# Substitutions in a minibinder against UPF0102 protein DF427_08885

The target is UPF0102 protein DF427_08885 from a Moraxellaceae bacterium.

Target sequence: MEWQPPFSPPSLPDRQQAGAEAELSARHHLEQHGCQFVCANYRSRRGEIDLVMTHHNRLLFIEVRMRRHEAFGGAAGSITYAKQQKVIACARAFLHHHPQFYNHDCRFDVVTLQRLQHSWQIDWLPDAFTT

Starting binder sequence: SLKEEVRRIAREAGFSEPPGSPEPSPGFAMDEDLAREFKERLERHLSKARSRRGIPLVYREEGRVVVQFILDEGSESLVEAARRAAEELRRAAQ

Predicted structure:
């Protein structure tokens, strides 16, 4: 293993390690743009959320997606309706259990990452889907 | 430090700093054509590294391309690759 990301857990399988690296890269990118970390990999019986962060007075529920190949336009950031519903249900569970965010507006974002040879190309897609 | 070295590279090559938080990770902001050439040169130098640490992140912001570096201990090879790519680009522009 000649290359190691600074935030990836060691010893994971290649696909699992690449996914963890993408999530950490997404978190870093959003933090550099003023977002504050709340938690990662939040799970409920209804679904899961890759990242939860705040930006100003908004609570962001973020889906992180890796792409093997470039897709046309913004279609690569699209999430199936079924997945959107799972993320929304999971976000409701999150809010129920974290009343400190009662006064935050909520937004659902997507961050896409494409692996270039030795780097990640990152796109942050605010407000990618709504309820 | 490696962060200081990246900032020095940017000054010598005429790159801008990345936009964002008051103390962002170091990197280079440049126009699209220059960024394409820089990325190609950077990748060539990185392909020769057998063991390296750190992550180059690439994104667009405010009409420019930003190459930003997540650095840690052991990122010397990444910074050296960036230095070589920047120097080659500067020389090609003269």
């Amino acid at each position: 293993m000649e290359w190691q990301p600074p935030f990836s857990p060691p010893s994971l399988p290649d696909r699992q390690q690449a996914g963890a690296e993408a999530e950490l890269s997404a978190r870093h990118h959003l933090e550099q743009h003023g977002c504050q970390f709340v938690c990662a990999n939040y799970r409920s019986r209804r679904g899961e959320i890759d990242l939860v962060m705040t930006h100003h007075n908004r609570l962001l529920f973020i889906e992180v997606r890796m792409r093997r190949h470039e897709a046309f336009g913004g279609a690569a950031g699209s999430i199936t309706y079924a997945k959107q519903q799972k993320v929304i249900a999971c976000a409701r569970a999150f809010l129920h259990h974290h009343p400190q965010f009662y006064n935050h507006d909520c937004r659902f974002d997507v961050v896409t990452l494409q692996r270039l040879q030795h780097s990640w190309q990152i796109d942050w897609l605010p407000d990618a889907f709504t309820t | 430090s490696l962060k200081e070295e990246v900032r020095r590279i940017a000054r010598e090559a005429g790159f801008s700093e990345p936009p964002g938080s008051p103390e962002p990770s170091p990197g280079f902001a440049m126009d699209e054509d220059l960024a394409r050439e820089f990325k190609e040169r950077l990748e060539r130098h990185l392909s020769k590294a057998r063991s390296r640490r750190g992550i180059p992140l690439v994104y667009r912001e405010e009409g420019r391309v930003v190459v930003q570096f997540i650095l840690d201990e052991g990122s010397e090879s990444l910074v050296e690759a960036a230095r070589r790519a920047a120097e080659e680009l500067r020389r090609a522009a003269q």

All structures and outcomes here are computed predictions, plausible but untested by experiment.

1. With tyrosines in place of the binder's Arg52 and Ile70, is the variant predicted to bind more strongly than the template (the best design so far, here the starting one)? Result: No, about as well. Loop residue Arg52 packs against the target's His118, whereas Tyr52 hydrogen-bonds to it and pairs backbones with target Ser8. In strand 3, Tyr70 keeps isoleucine's contact with target His28 and adds Trp3. However, the binder's Ser25 and Glu43 lose hydrogen bonds to His28 and His118, respectively, so gains and losses may cancel. Neither substitution is kept.

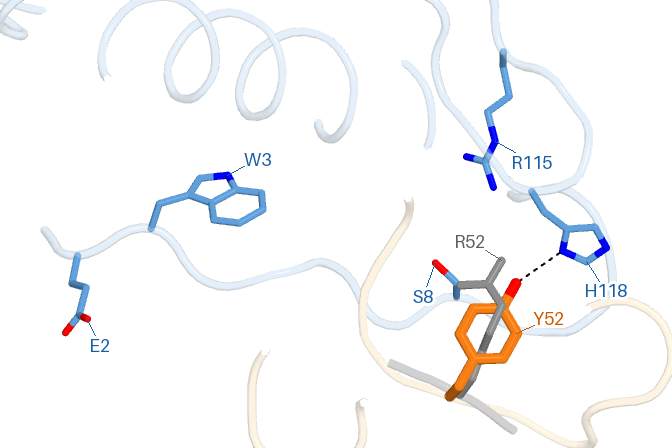
Tyrosine in place of Arg52 near target Trp3, Ser8 and His118, with the old side chain gray, the new one orange and target residues blue. Here and below, any dashes link polar atoms that lie close in one sampled model; the description keeps to bonds found in a majority of the models.

2. Can proline in place of the binder's Ile55 be regarded as beneficial for engaging the target? Result: No, it is predicted to be highly detrimental. Ile55, in strand 2, rests against the target's Trp3, Pro6 and Glu21, while the proline variant cannot be placed reliably. Proline restricts the backbone and offers less reach, which may disturb both this packing and the adjoining strand. The template stands.

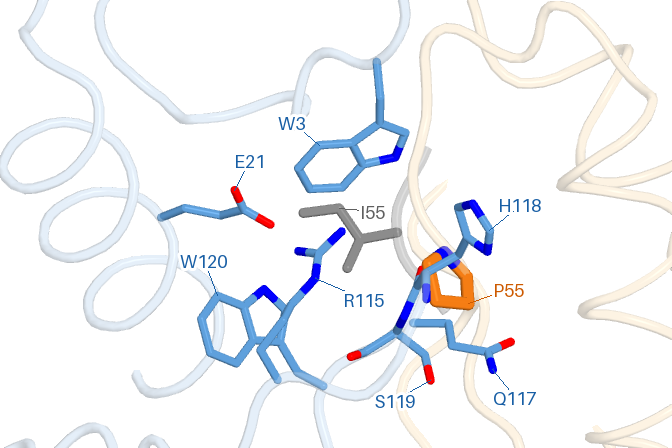
Proline in place of Ile55, overlaid on the earlier pose near target Trp3, Glu21 and Trp120.

3. Do tyrosine in place of Leu46 and glutamate in place of Arg52 make this a better binder? Result: No, a far worse one in the model. Leu46 in helix 2 and Arg52 in the loop both lie against the target's His118, and the variant has no dependable binding position. Crowding by the ring or the reversed charge could be responsible. Both are discarded.

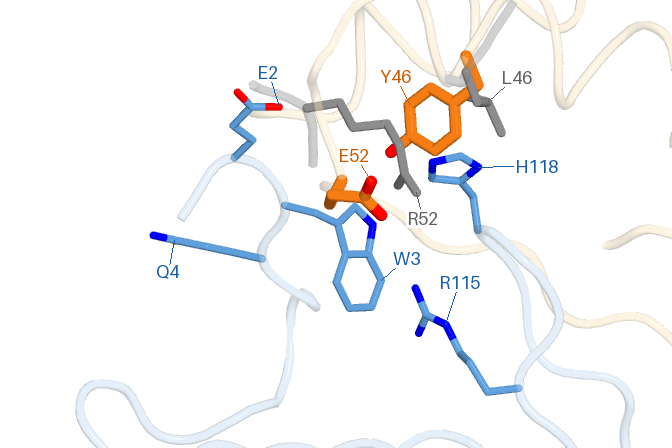
Tyrosine in place of Leu46 and glutamate in place of Arg52, overlaid on the earlier pose near target Glu2, Arg115 and His118.

4. True or false: lysine in place of Glu23, with proline in place of Glu43, would cost the binder some of its binding. Result: True; a large loss is predicted. Loop residue Glu23 only grazes the target's Gln32, but Glu43 in helix 2 hydrogen-bonds to target His118 and Ser119. The variant's placement is uncertain. Proline cannot make those bonds and tends to break helices, so it is the likelier cause, though it is not tested alone. The template is unchanged.

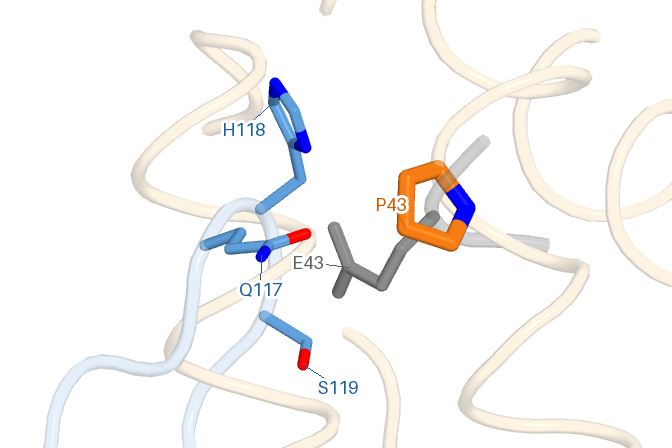
Proline in place of Glu43, overlaid on the earlier pose beside target Gln117, His118 and Ser119.

5. Does glutamate in place of the binder's Arg52, on its own, compromise recognition of the target? Result: Yes, predicted recognition is compromised. Arginine's packing on target His118 gives way to an unreliable pose. Since tyrosine is tolerated in step 1, a positive charge seems dispensable; glutamate may instead be too short, or be repelled by the target's nearby Glu2. The drop is smaller than in step 3, suggesting that Tyr46 adds harm there. Arg52 stays.

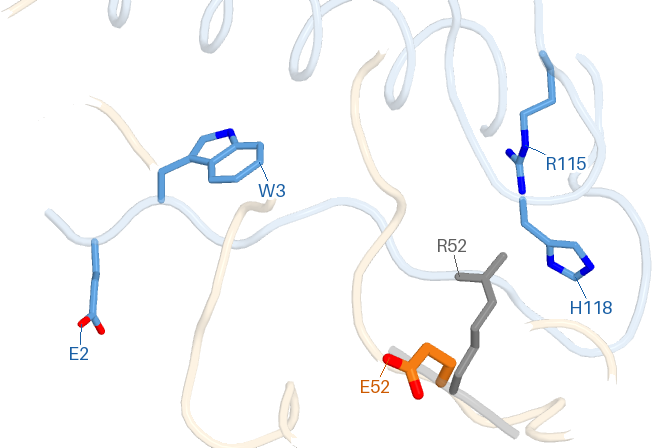
Glutamate in place of Arg52, with target Glu2, Trp3, Arg115 and His118.

6. Is the variant with glutamate in place of His45 and phenylalanine in place of Ile55 a stronger binder? Result: Yes, it is predicted to be stronger. Binder position 45, in helix 2, makes no lasting target contact with either residue. Phe55 keeps the contact with target Glu21 and trades Trp3 and Pro6 for Trp120. Packing between aromatic rings plausibly outweighs the loss of a backbone bond between binder Ser21 and target Gln32, although Glu45 could help indirectly. This variant becomes the template.

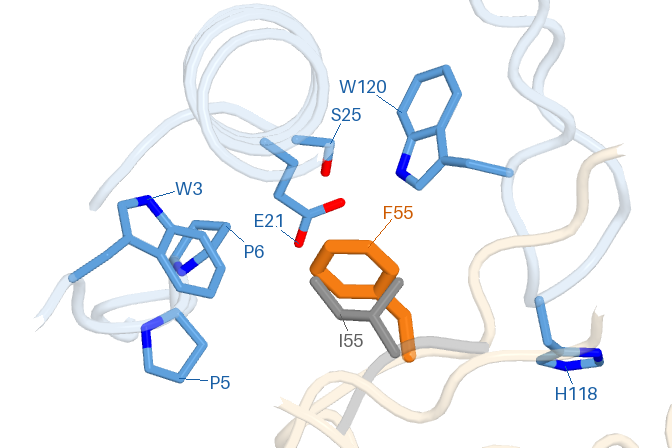
Phenylalanine in place of Ile55, among target Trp3, Pro6, Glu21 and Trp120.

7. Can glutamine in place of the binder's Glu61 be regarded as beneficial? Result: No, it is computed to be detrimental. In strand 2, Glu61 both hydrogen-bonds to and packs against the target's His33, whereas Gln61 retains only the bond. The side chains are similar in size, so the negative charge may matter: a carboxylate can be a stronger partner for histidine than a neutral amide. Glu61 is retained.

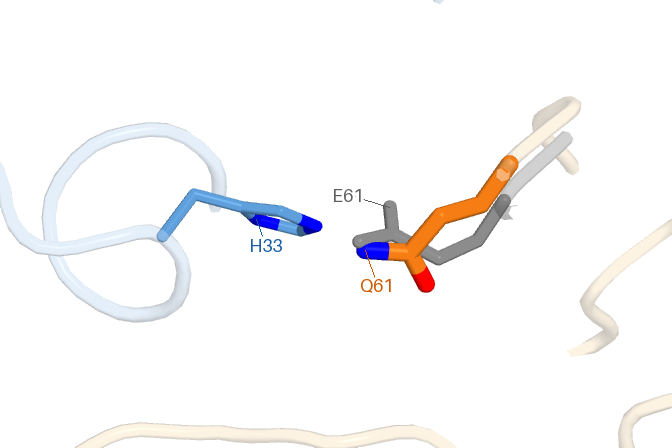
Glutamine in place of Glu61, beside target His33.

8. Do valine in place of Pro56 and tryptophan in place of Glu61 make this a better binder? Result: No, the prediction is much worse. In strand 2, Val56 preserves proline's packing on target Ser119 and its backbone bond with Trp120, but Trp61 loses the hydrogen bond to target His33 and scarcely reaches it. The binder's Phe55 and Leu57 also come off Trp120, and Phe55 off Glu21. These losses apparently outweigh a restored Ser21 bond to target Gln32 and a new Leu57 contact with target His28. Neither substitution is adopted.

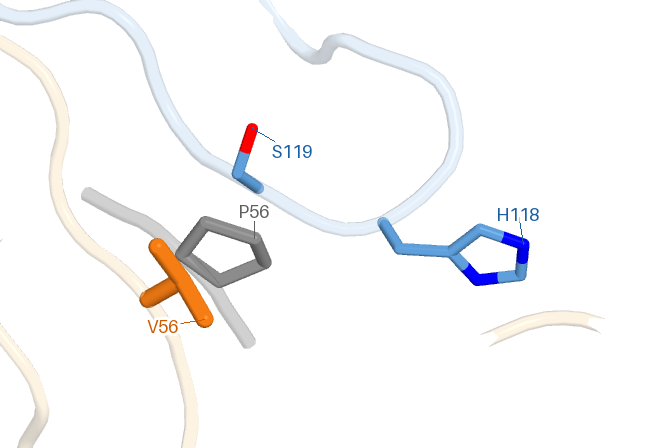
Valine in place of Pro56, beside target His118 and Ser119.

9. True or false: lysine in place of Pro56, with glutamine in place of Leu57, would cost the binder some of its binding. Result: True; much of the predicted binding is lost. Pro56 pairs with the target's strand at Trp120, and Leu57 nestles against target Ser25, Trp120 and Ile122. No trustworthy pose emerges for the variant. Flexible, polar side chains probably suit this largely nonpolar stretch poorly. The template stands.

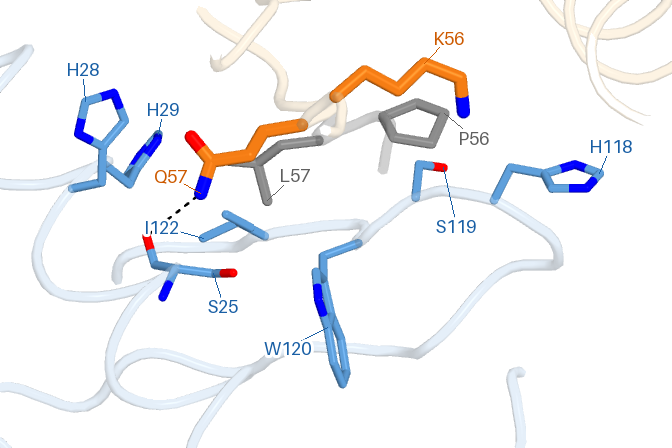
Lysine in place of Pro56 and glutamine in place of Leu57, near target Ser25, Ser119, Trp120 and Ile122.

10. Do glutamine in place of the binder's Glu43 and alanine in place of its Tyr59 compromise recognition? Result: Yes, severely, according to the model. Glu43 bonds to the target's His118 and Ser119, while Tyr59 in strand 2 covers target His29, His33 and Ile122. The variant cannot be positioned with confidence. Glutamine removes a charge and alanine a broad ring, and either could weaken an anchor. Both are dropped.

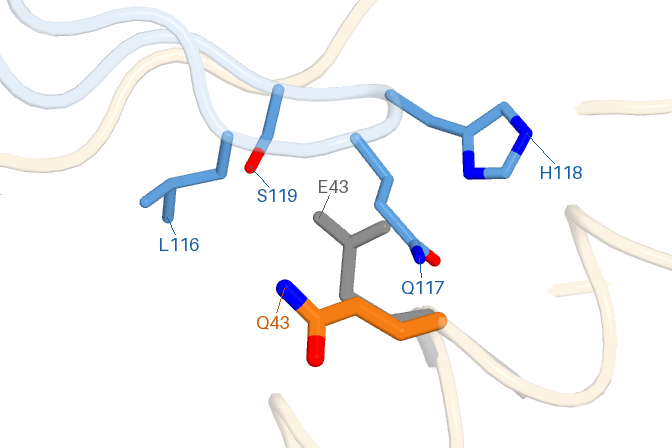
Glutamine in place of Glu43, overlaid on the earlier pose near target Gln117, His118 and Ser119.

11. Is the variant with glutamine in place of Pro24 and tyrosine in place of Pro56 a stronger binder? Result: No, it is expected to be far weaker. The binder's Pro24, in a loop, merely brushes target Gln32, whereas Pro56 sits against target Ser119 and bonds to Trp120. The variant's pose is doubtful. Losing the prolines may loosen backbone shapes that favor binding, though their separate roles are unresolved. Both prolines stay.

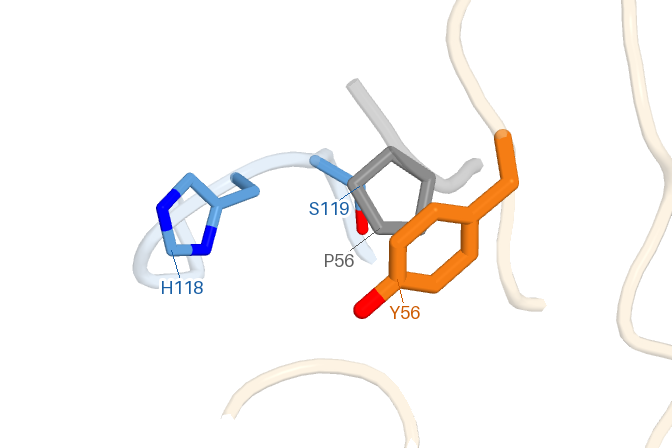
Tyrosine in place of Pro56, beside target His118 and Ser119.

12. Can phenylalanine in place of the binder's Leu71 be regarded as beneficial? Result: No, it is predicted to be detrimental. Leu71 lies in a loop without steady target contact, and Phe71 makes only a glancing approach to the target's Pro5. The contacts do not explain the decline; the ring may fit the binder's own structure less well. Leu71 is kept.

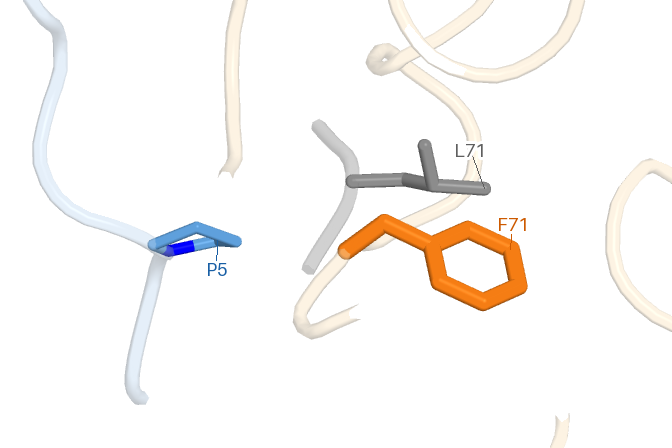
Phenylalanine in place of Leu71, near target Pro5.

13. Do aspartate in place of Glu23 and valine in place of Ala82 make this a better binder? Result: Yes, in the model they do. Neither binder position, 23 in a loop or 82 in helix 3, touches the target consistently before or after. The backbone bond between binder Ser21 and target Gln32 does return. A better-settled loop or fold might be the reason, but neither substitution can be credited alone. Both enter the template.

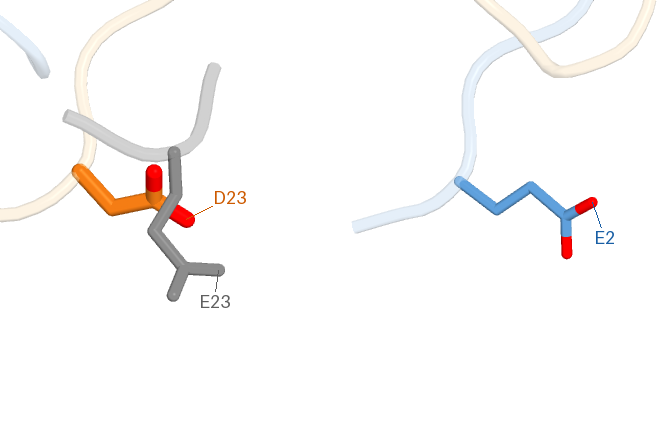
Aspartate in place of Glu23, shown with target Glu2.

14. True or false: leucine in place of Pro56, with glutamate in place of Asp72, would cost the binder some of its binding. Result: True; the computed loss is large. Loop residue Asp72 hardly meets the target's Gln4, while Pro56 contacts target Ser119 and Trp120. The variant finds no reliable placement. Valine, lysine, tyrosine and now leucine at 56 all accompany large declines, suggesting that proline's shape matters, although each comes with another substitution. The template is unchanged.

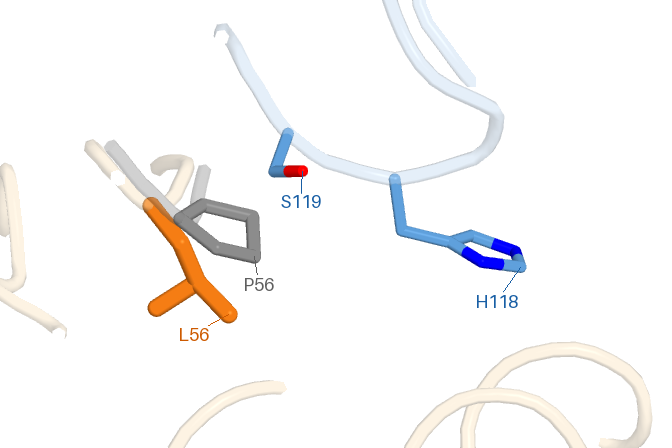
Leucine in place of Pro56, beside target His118 and Ser119.

15. Do valine in place of the binder's Gly54 and histidine in place of its Gln68 compromise recognition? Result: Yes, predicted recognition suffers greatly. Gly54, in the loop before strand 2, has no persistent target contact, while Gln68 in strand 3 hydrogen-bonds to target Gln32. The variant's pose is uncertain. Valine may resist a turn that glycine allows, or histidine may fit poorly beside the target's helix. Neither is carried forward.

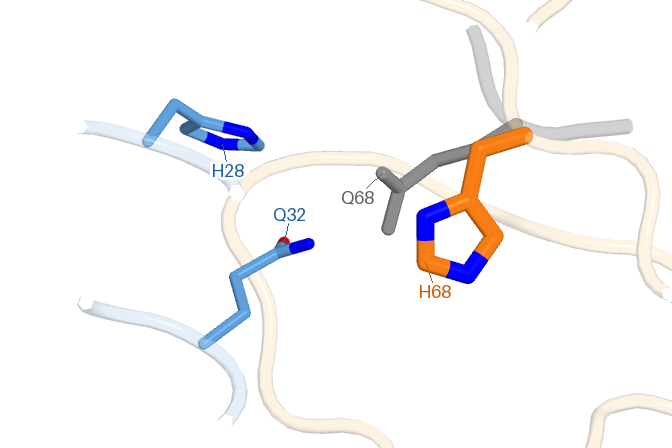
Histidine in place of Gln68, overlaid on the earlier pose near target His28 and Gln32.

16. Is the variant with valines in place of Gly54 and Glu61 a stronger binder? Result: No, it is modelled as much weaker. Valine cannot reproduce the hydrogen bond from binder Glu61 to target His33, and no dependable pose results. Val54 recurs from step 15, so loop strain may contribute too, but it is never tested alone. The template stands.

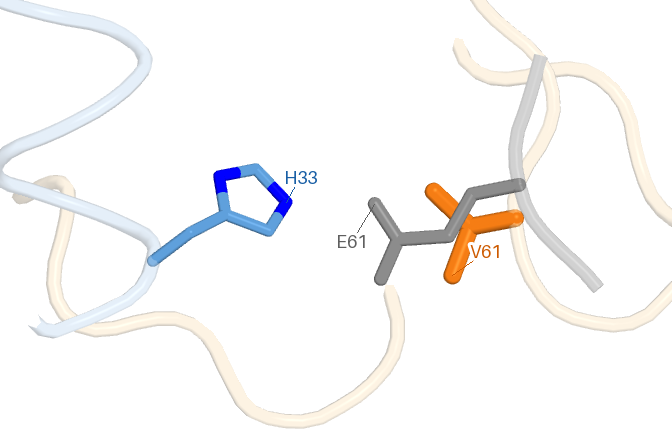
Valine in place of Glu61, overlaid on the earlier pose beside target His33.

17. Can arginine in place of the binder's Tyr59, with tyrosine in place of its Glu61, be regarded as beneficial? Result: No, the pair is predicted to be very detrimental. Tyr59 packs against target His29, His33 and Ile122, and Glu61 bonds to His33; the variant cannot be docked convincingly. Adding a positive charge while removing a negative one probably suits these histidines poorly. Both are discarded.

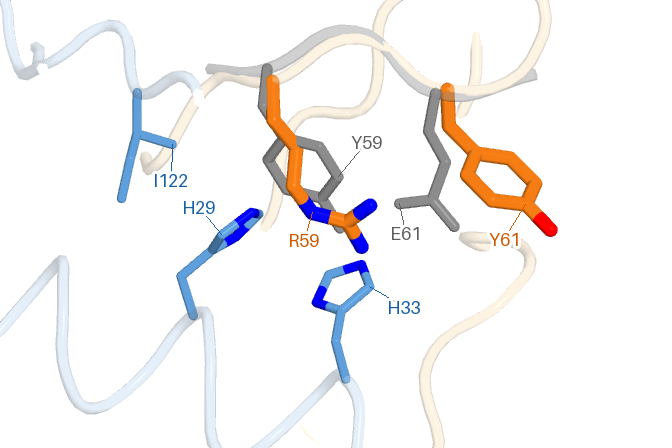
Arginine in place of Tyr59 and tyrosine in place of Glu61, overlaid on the earlier pose near target His29, His33 and Ile122.

18. Do valine in place of Glu43 and lysine in place of Tyr59 make this a better binder? Result: No, a far worse one by prediction. Valine cannot supply Glu43's hydrogen bonds to target His118 and Ser119, and lysine lacks the flat ring that Tyr59 lays against target His29, His33 and Ile122. The pose becomes unreliable, and either loss could be the cause. Neither substitution is kept.

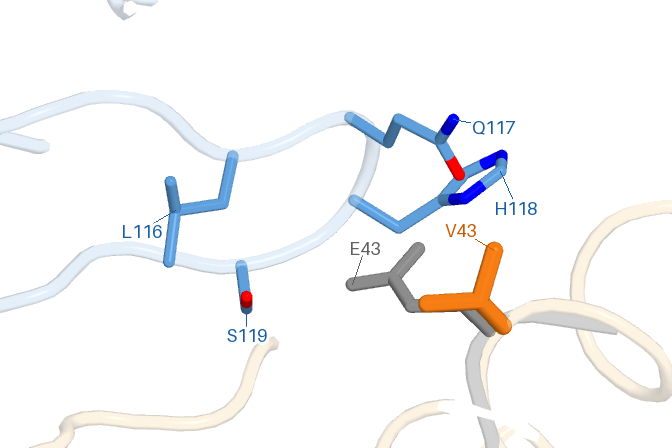
Valine in place of Glu43, overlaid on the earlier pose near target Gln117, His118 and Ser119.

19. True or false: aspartate in place of Gln68 would cost the binder some of its binding. Result: False; it gains predicted binding. In strand 3, Gln68 hydrogen-bonds to the target's Gln32, whereas Asp68 bonds to target His28. The binder's Ser25 gives up its own bond to His28 and packs on Gln32, and its Ile70 gains contact with target Leu24. A short carboxylate plausibly partners the histidine well and lets its neighbors settle closer. This variant becomes the template.

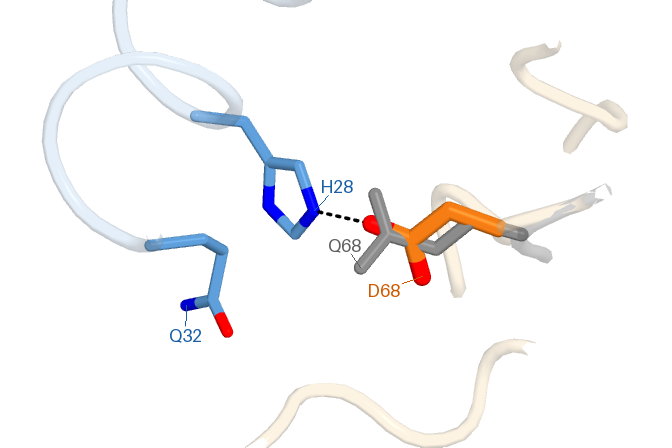
Aspartate in place of Gln68, with target His28 and Gln32.

The step 19 design is the best overall. It carries Asp23, Glu45, Phe55, Asp68 and Val82, and is predicted to bind far better than the starting design, with a confidently modelled interface.

Final binder sequence: SLKEEVRRIAREAGFSEPPGSPDPSPGFAMDEDLAREFKERLERELSKARSRRGFPLVYREEGRVVVDFILDEGSESLVEAVRRAAEELRRAAQ

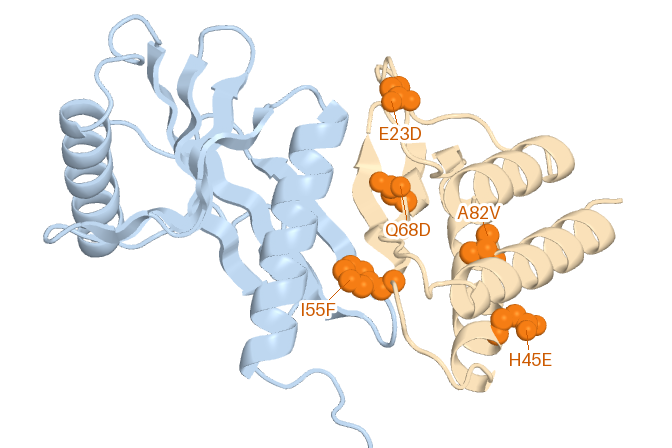
The final complex, with the target pale blue, the binder pale orange and side chains that differ from the start shown as orange spheres.

For this target, the predictions favor a binder strand whose backbone, at positions 56 and 58, pairs with target Trp120 and Ile122. Along that strand they favor an aromatic ring at 55 against target Trp120, proline at 56, nonpolar leucine at 57, and tyrosine at 59 over target His29, His33 and Ile122. Around it, they favor carboxylates facing the target's histidines: Glu43 to His118, Glu61 to His33 and Asp68 to His28. The binder's Leu46 and Arg52 add packing on His118, and its Ile70 on Leu24 and His28.

The predictions argue against proline at binder position 55, glutamate at 52, phenylalanine at 71 and loss of the charge at 61. They also discourage replacing Glu43, Gly54, Pro56, Leu57 or Tyr59, although that evidence comes only from paired substitutions.